# Substitutions at a nanobody interface with ribosomal protein eS24

## Target and binding site

The target is eS24, a protein of the small ribosomal subunit, from a Candidatus Bathyarchaeota archaeon. The site lies mainly on β-strands, where hydrophobic side chains sit among polar and charged ones, and extends to an adjoining loop.

Target sequence: MRWLALKINVISNKRNELLKRNEVIFSISHNGSPTPSRIEVRREIARILKVDAERVYIRKIESVTGAAASIGEAHIYDSQDQAEIIEPEHIIRRNTQQNKGG

Starting nanobody: QVQLVESVGGLVQPGDSLRLSCAASGPISDAYIIAWFRQVPGKEREFVSHIVGGNFTKYADSVEGRFTISRDSAKRTVYLQMNTLAPEDTAAYYCAATQIFMIGDDDNIEYDSWGQGTLVTVSS

The two are predicted to dock like this:
């Protein structure tokens, strides 16, 4: 089994004290690999920022035309409980839905 | 090297709106961060807003809700729509660009291309 190489760079990280979350813009370099799933990105963001994955919610990811890269936005809540109060249900579902295979 | 040209700024009254543009030439793409900064003479340059790709935006607290950054469909021009202008918004406005593959903190993005700046004056 081969692990996908996933290079994520944090572009900006803004603290929102009212919502108890960090709001992150990031880039993904695909390096010849397929576009990663939201679950894979969630885990890697969590690893880079040294937080539990259940605190991380990927809002959107969009491909960069002509660059083999993607840009995304994530919310990192202080706790899973805080996320379940604030984050829209459809975003929570997209971040906890299992990928096939792997 | 990307080259950046800001539109002509202006003299406006408090409460007015003004739209600045930043036209990019050279190898610009969705892989660039494009930002607006401003500087009052004698003070440090301060971040205003940036856009990454077509729609990933961030604003300084002082302008959020009043200013909107956007990018045209050809992705060569970035706009800063400035609403509800106040005398505190008087400054030279600069656009800047760098590639999204730069590693750094959100406060430490180093921009390697800068426009010449354009003056916006808000007076009573």
């Amino acid at each position: 089994m081969r692990w996908l190489a996933l290079k994520i760079n944090v572009i900006s990280n803004k603290r929102n004290e009212l919502l108890k979350r960090n709001e992150v813009i990031f880039s993904i370099s695909h390096n010849g690999s397929p576009t990663p799933s939201r679950i894979e990105v969630r885990r890697e963001i969590a690893r880079i920022l040294k937080v539990d994955a259940e605190r991380v919610y990927i809002r959107k990811i969009e491909s960069v035309t002509g660059a083999a890269a993607s840009i995304g936005e994530a919310h990192i809540y202080d706790s899973q409980d805080q996320a379940e109060i604030i984050e829209p249900e459809h975003i929570i579902r997209r971040n906890t839905q299992q990928n096939k295979g792997g | 090297q990307v080259q950046l040209v800001e539109s002509v700024g202006g003299l406006v009254q408090p409460g007015d709106s003004l739209r600045l543009s930043c036209a990019a030439s050279g190898p610009i793409s969705d892989a660039y961060i494009i930002a607006w900064f401003r500087q009052v003479p004698g003070k440090e340059r301060e971040f205003v807003s940036h856009i990454v790709g077509g729609n990933f935006t961030k604003y300084a607290d002082s302008v959020e809700g009043r200013f909107t950054i956007s990018r045209d469909s050809a992705k060569r021009t970035v706009y800063l729509q400035m609403n509800t202008l106040a005398p505190e918004d008087t400054a030279a406005y600069y656009c800047a660009a760098t590639q999204i593959f730069m590693i750094g903190d959100d406060d430490n993005i180093e921009y390697d291309s800068w426009g010449q700046g354009t003056l916006v004056t808000v007076s009573s």

Residues are numbered sequentially along each chain, not by an antibody scheme. All structures and binding changes reported here are computed, and none is measured in the lab.

Initially, the binder's CDR2 lays V52 and F56 over target I25 and I71, with K58 against target S12 and K14. Framework residues D61 and E64 form salt bridges with that lysine, and D30 of CDR1 meets target V64. Each variant is compared with the parent, the best design at that point. All substitutions are in the binder.

## The strand bearing target S12 and K14

Checked in silico, K58H with D112S looks like a large downgrade. The variant has no reliable docked arrangement, so its contacts cannot be read. In the parent, K58 lies against target S12 and K14, while D112 in CDR3 has no stable contact. Either substitution could be responsible.

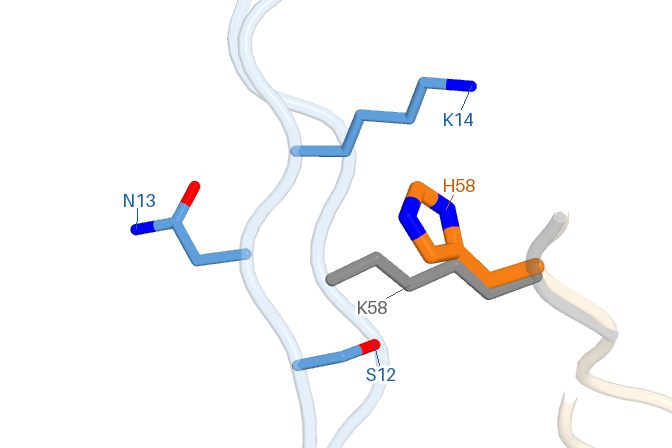
K58H is overlaid on the parent's pose near target S12, N13 and K14, with the old side chain gray, the new one orange and target residues blue. The close-ups each come from a single predicted structure, whose polar contacts are dashed; the text follows the consensus of the predictions, so the two can differ.

K58S with M102D is predicted to impair binding severely. Again, no dependable complex emerges. Serine lacks the reach of lysine, and aspartate adds a charge where CDR3's M102 only grazed target N9, but the two effects cannot be separated.

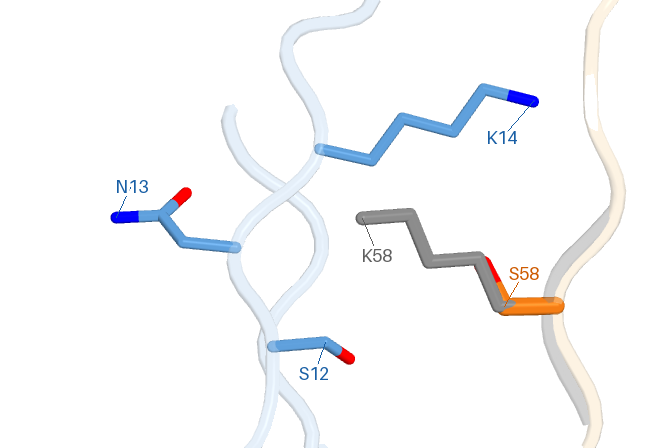
K58S is superposed on the parent's pose beside target S12, N13 and K14.

When K58H is paired with D106E, predicted binding rises sharply, and this variant becomes the parent. H58 keeps the contacts with target S12 and K14 and extends to E23, V24 and I25. It hydrogen-bonds to S12 and the E23 backbone, and binder H50 gains its own bond to S12. In CDR3, E106 loses the aspartate's contact with S12.

A compact ring that can both donate and accept hydrogen bonds plausibly suits this spot. However, K58H also appears in the first variant, so either D112S is harmful or the histidine needs E106.

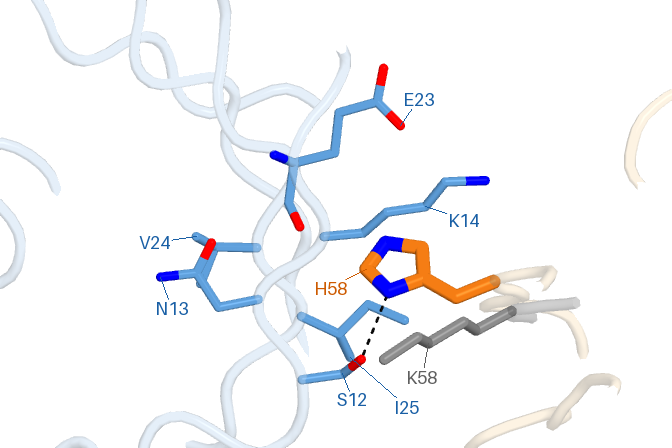
K58H is shown with target S12, N13, K14, E23, V24 and I25.

## CDR2 across the sheet

For F56R with H58K, predicted binding is much lower, and no credible pose is found. The parent's F56 covers target I25, I71, G72, K60, E62 and E73. Arginine might pair with the glutamates, but it replaces a hydrophobic ring and brings positive charge near K60. The histidine's hydrogen bonds are given up at the same time.

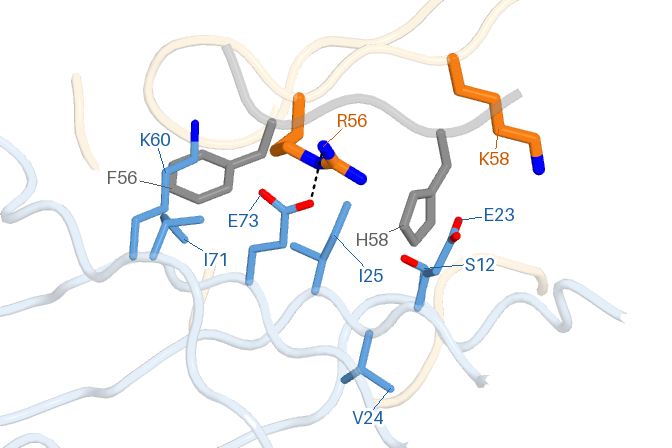
F56R and H58K are shown with target S12, E23, V24, I25, K60, I71 and E73.

In silico, A31L with F56L looks like a downgrade. In CDR1, L31 rests against target V64 and A67, where alanine only brushed V64, but binder D30 loses a hydrogen bond to target T65. L56 retains target I25, K60, G72 and E73 while losing E62 and I71. Leucine may be too small to cover the patch.

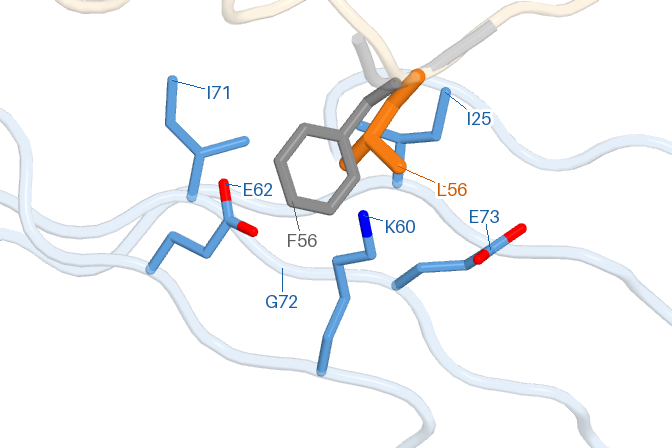
F56L is shown against target I25, K60, E62, I71, G72 and E73.

H50T with H58K is expected to weaken binding greatly. The model cannot place this variant with confidence. Both replaced CDR2 histidines hydrogen-bond to target S12 in the parent, so the result is consistent with a role for that polar network, without showing which histidine matters more.

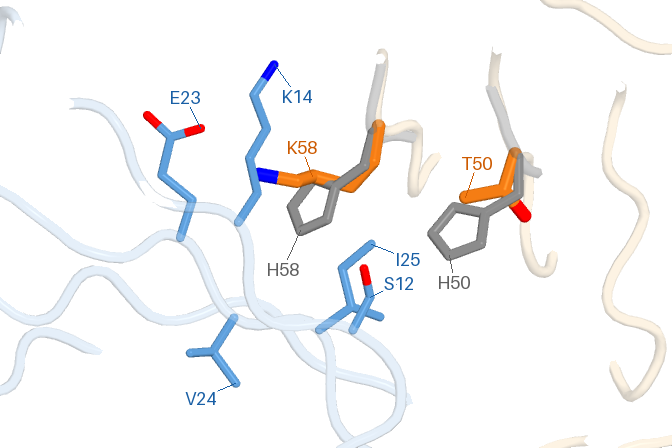
H58K and H50T are overlaid on the parent's pose near target S12, K14, E23, V24 and I25.

If H58S and I103L are made together, predicted binding drops steeply, leaving no trustworthy pose. Serine can hydrogen-bond but is probably too short to span target S12 and the E23 backbone. I103L also reshapes a CDR3 side chain lying against target I11, which may contribute.

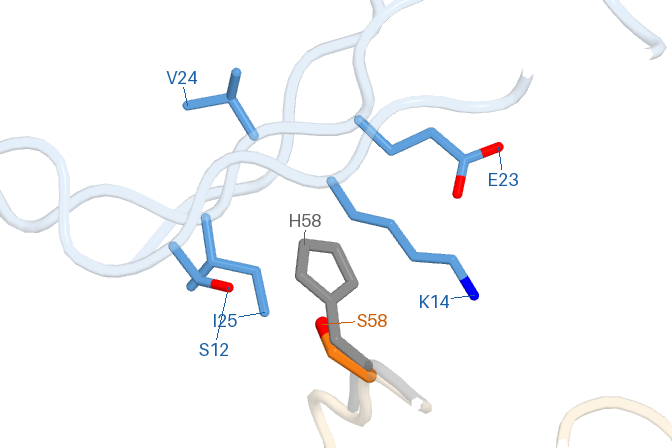
H58S is superposed on the parent's pose with target S12, K14, E23, V24 and I25.

For T57I with G104I, predicted binding is higher, and both substitutions are carried forward. Position 57 in CDR2 only skims target I25 before and after, and position 104 in CDR3 has no stable contact in either form. Elsewhere, binder E106 now meets target I11. The substituted residues' contacts do not explain the gain, although replacing a flexible glycine might help organize CDR3.

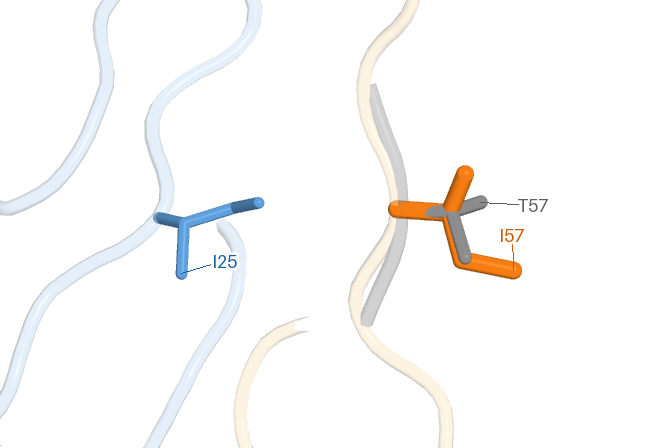
T57I is shown next to target I25.

## The sheet and the V64 loop

Evaluated computationally, D30F with H58L looks like a step down. F30 only brushes target E62, V64 and I71, whereas aspartate sat firmly against V64. L58 retains K14 alone, and its side chain cannot form the histidine's hydrogen bonds. Binder H50 also loses its bond to target S12, and binder V52 loses I25. Hydrophobic bulk seems a poor substitute for the polar ring.

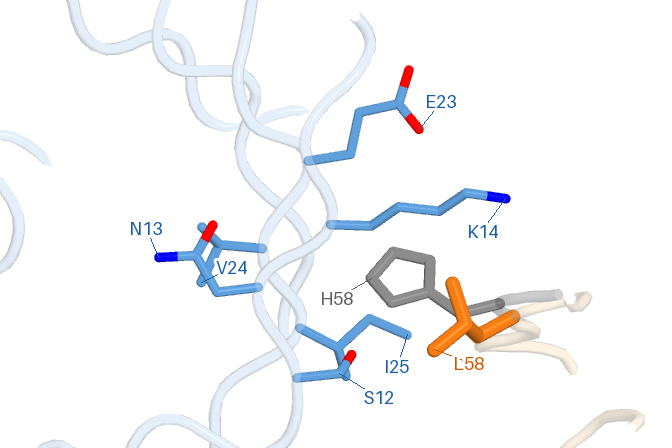
H58L is shown with target S12, N13, K14, E23, V24 and I25.

F56V with H58Y is predicted to impair binding heavily. No reliable complex is obtained. Valine shrinks the side chain covering target I25 and I71, while tyrosine puts a longer one between S12 and E23. Either could disrupt the seating of CDR2.

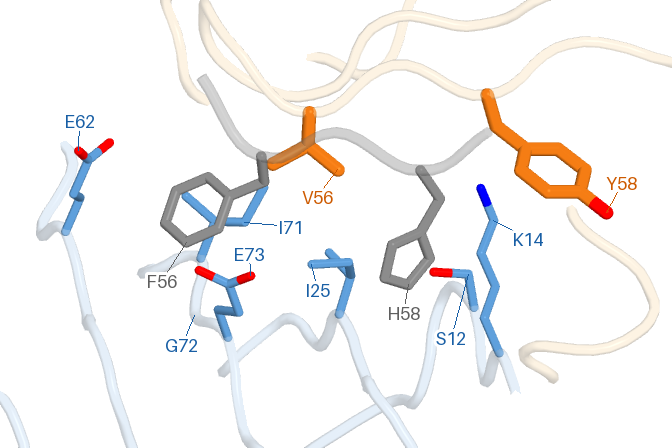
F56V and H58Y are shown with target S12, K14, I25, E62, I71, G72 and E73.

With V52M and E106T, predicted binding goes down markedly. M52 keeps target I11 and I25 but loses I71. In the current parent, E106 lies along target V10, I11 and S12, whereas T106 makes only glancing contact with the first two. A new backbone hydrogen bond from binder I103 to target N9 does not compensate. Methionine may fit poorly among the isoleucines, or threonine may be too short.

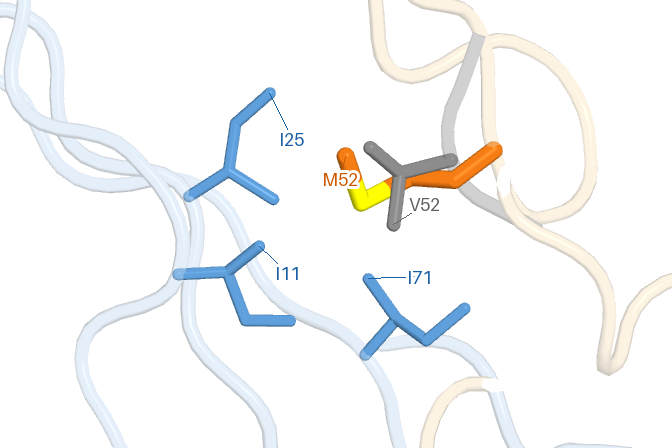
V52M is shown among target I11, I25 and I71.

For D30S with F56L, predicted binding is lower. S30 only grazes target V64 and T65, loosening the aspartate's contact with the loop. L56 holds target I25, K60, I71 and G72 but loses E62 and E73. Both leucine variants thus cover less than phenylalanine, although neither isolates the substitution.

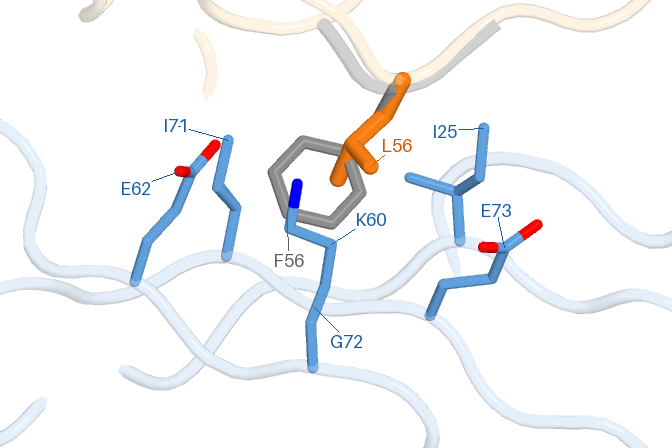
F56L is shown over target I25, K60, E62, I71, G72 and E73.

In the model, H58R with E106G looks like a major downgrade. R58 keeps target K14, I25 and the bond to the E23 backbone, and adds a salt bridge to E73. However, it leaves S12, as does binder H50. G106 trades side-chain contacts for a backbone hydrogen bond with target V10.

Binder N55 gains a hydrogen bond to target E62 and binder I109 meets I11, while D30 loses V64. The new interactions apparently cannot offset the losses, including those at S12.

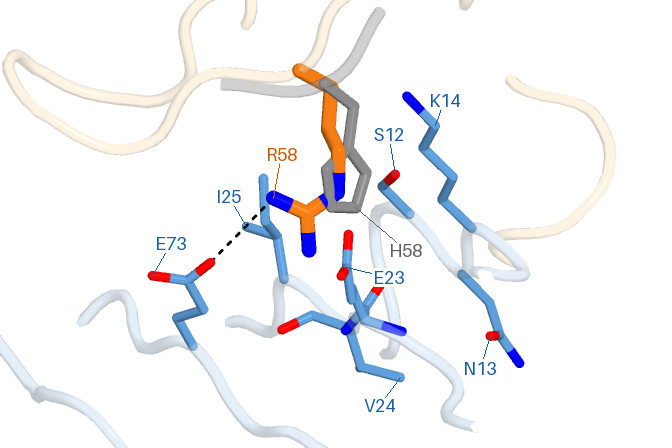
H58R is shown with target S12, N13, K14, E23, V24, I25 and E73.

D30I with H58Y is predicted to reduce binding substantially. I30 contacts target E62 as well as V64, but Y58 keeps only S12 and K14, without the histidine's hydrogen bonds. Binder V52 loses target I11 and I25, and binder Y59 loses its backbone bond to K14. Despite new backbone bonds from binder G54 to target E62 and binder I103 to target N9, the pattern suggests that the larger ring displaces CDR2.

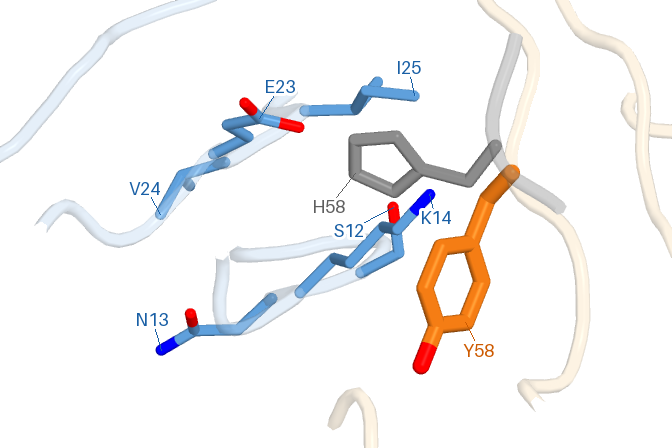
H58Y is shown beside target S12, N13, K14, E23, V24 and I25.

## The rim and center of the site

If G54R and F101M are introduced, predicted binding goes up, and the variant becomes the parent. Neither original residue has a stable target contact. R54 in CDR2 now hydrogen-bonds to target T65, and M101 in CDR3 settles against target S29 and A69. Long, flexible side chains may be well suited to reaching these outlying residues, though their separate contributions are unknown.

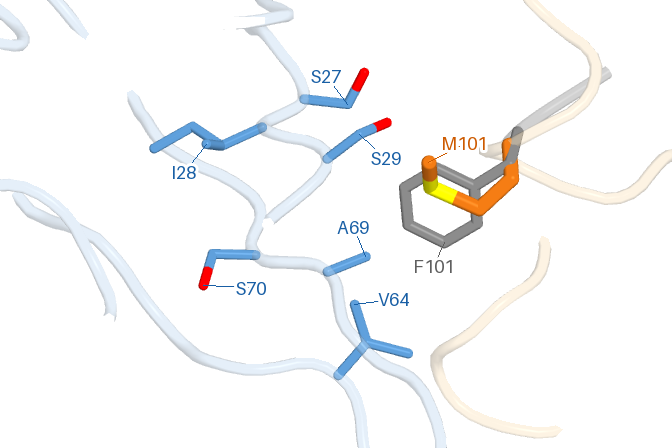
F101M is shown with target S27, I28, S29, V64, A69 and S70.

For V52A with Y59H, predicted binding is essentially steady, and the parent is retained. Alanine loses target I11 and I25 and only just reaches I71. H59 preserves the hydrogen bond to target K14, as expected for a bond made by the backbone. Valine's contacts appear dispensable here, unless Y59H offsets their loss.

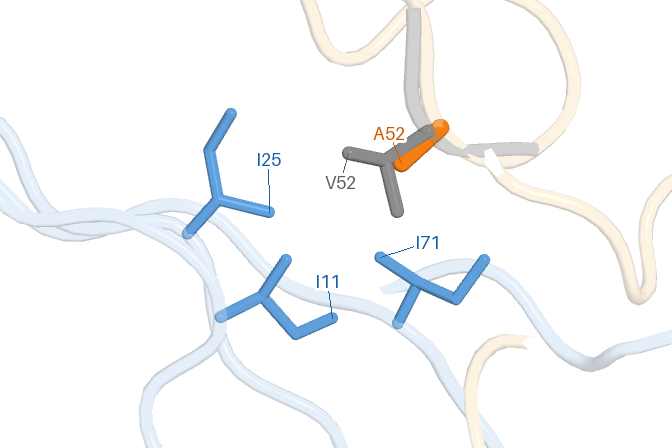
V52A is shown near target I11, I25 and I71.

Checked in silico, V52A with F56V looks like a large downgrade. The variant has no well-defined pose. Both substitutions reduce the hydrophobic cover of target I25 and I71. Because V52A is tolerated alongside Y59H, F56V is the likelier cause, alone or in combination with the smaller residue at 52.

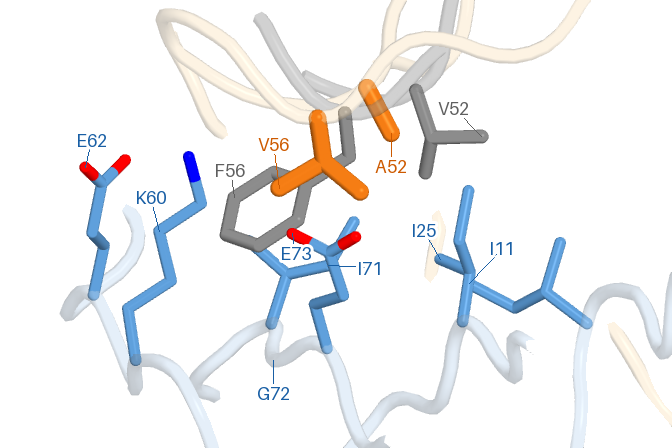
F56V and V52A are shown with target I11, I25, K60, E62, I71, G72 and E73.

F56Y with I109W is expected to impair binding. Y56 keeps all of phenylalanine's contacts and adds a hydrogen bond to target E62. In CDR3, W109 presses against target I11, which isoleucine only skimmed. Binder I33 also gains I11, M101 gains target A67, and the I103 backbone bonds to target N9, but E106 loses V10 and I11. Tryptophan may crowd out E106, or the tyrosine hydroxyl may be costly to bury; the contacts do not settle this.

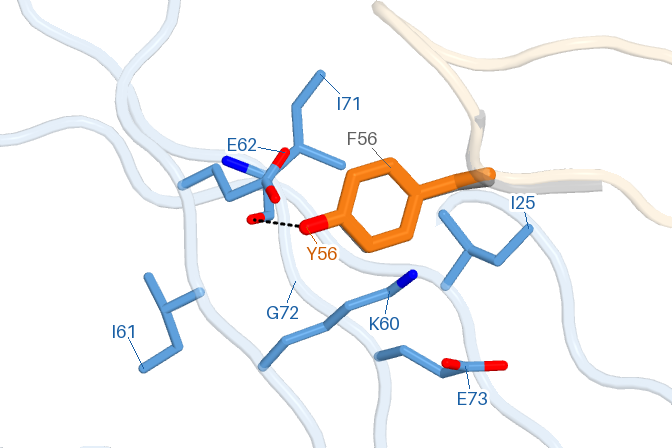
F56Y is shown against target I25, K60, I61, E62, I71, G72 and E73.

## The complete interface

The best design carries G54R, T57I, K58H, F101M, G104I and D106E. Its modelled interface is confident, and its predicted binding is far better than that of the starting nanobody.

Final sequence: QVQLVESVGGLVQPGDSLRLSCAASGPISDAYIIAWFRQVPGKEREFVSHIVGRNFIHYADSVEGRFTISRDSAKRTVYLQMNTLAPEDTAAYYCAATQIMMIIDEDNIEYDSWGQGTLVTVSS

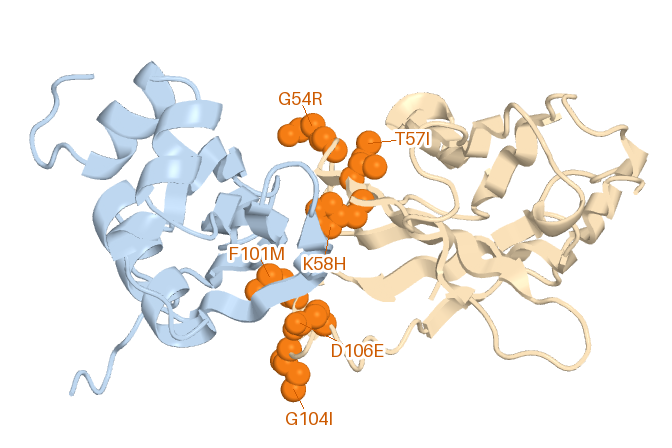
The final complex is shown with the target pale blue, the binder pale orange and side chains that differ from the start as orange spheres.

## What the target favors

The predictions favor an interface carried mainly by CDR2, although substitutions come in pairs and individual assignments remain inferences. At binder position 58, the preference is for histidine, which links target S12 to the E23 backbone while H50 also bonds to S12. Every variant that replaces it, with lysine, serine, leucine, tyrosine or arginine, is predicted to bind less well.

Position 56 favors phenylalanine, a broad hydrophobic ring over target I25, I71 and their charged neighbors. Variants with leucine, valine, arginine or tyrosine there all fall short of their parents. Position 52 accommodates a small hydrophobic residue, valine or apparently alanine, and position 59 contributes through its backbone.

Around this center, the favored design keeps binder D61 and E64 paired with target K14, and uses D30 and R54 to hydrogen-bond to target T65. CDR3 supplies M101 against target S29 and A69, hydrophobic I100 and I103 against target I71 and I11, and the long E106 side chain along target V10 and I11. I57 and I104 accompany a predicted gain with little direct contact.

The predictions argue against shrinking position 56, disturbing the histidines at target S12, or shortening position 106. An added salt bridge or hydrogen bond is not sufficient evidence of improvement, particularly when established contacts are lost elsewhere.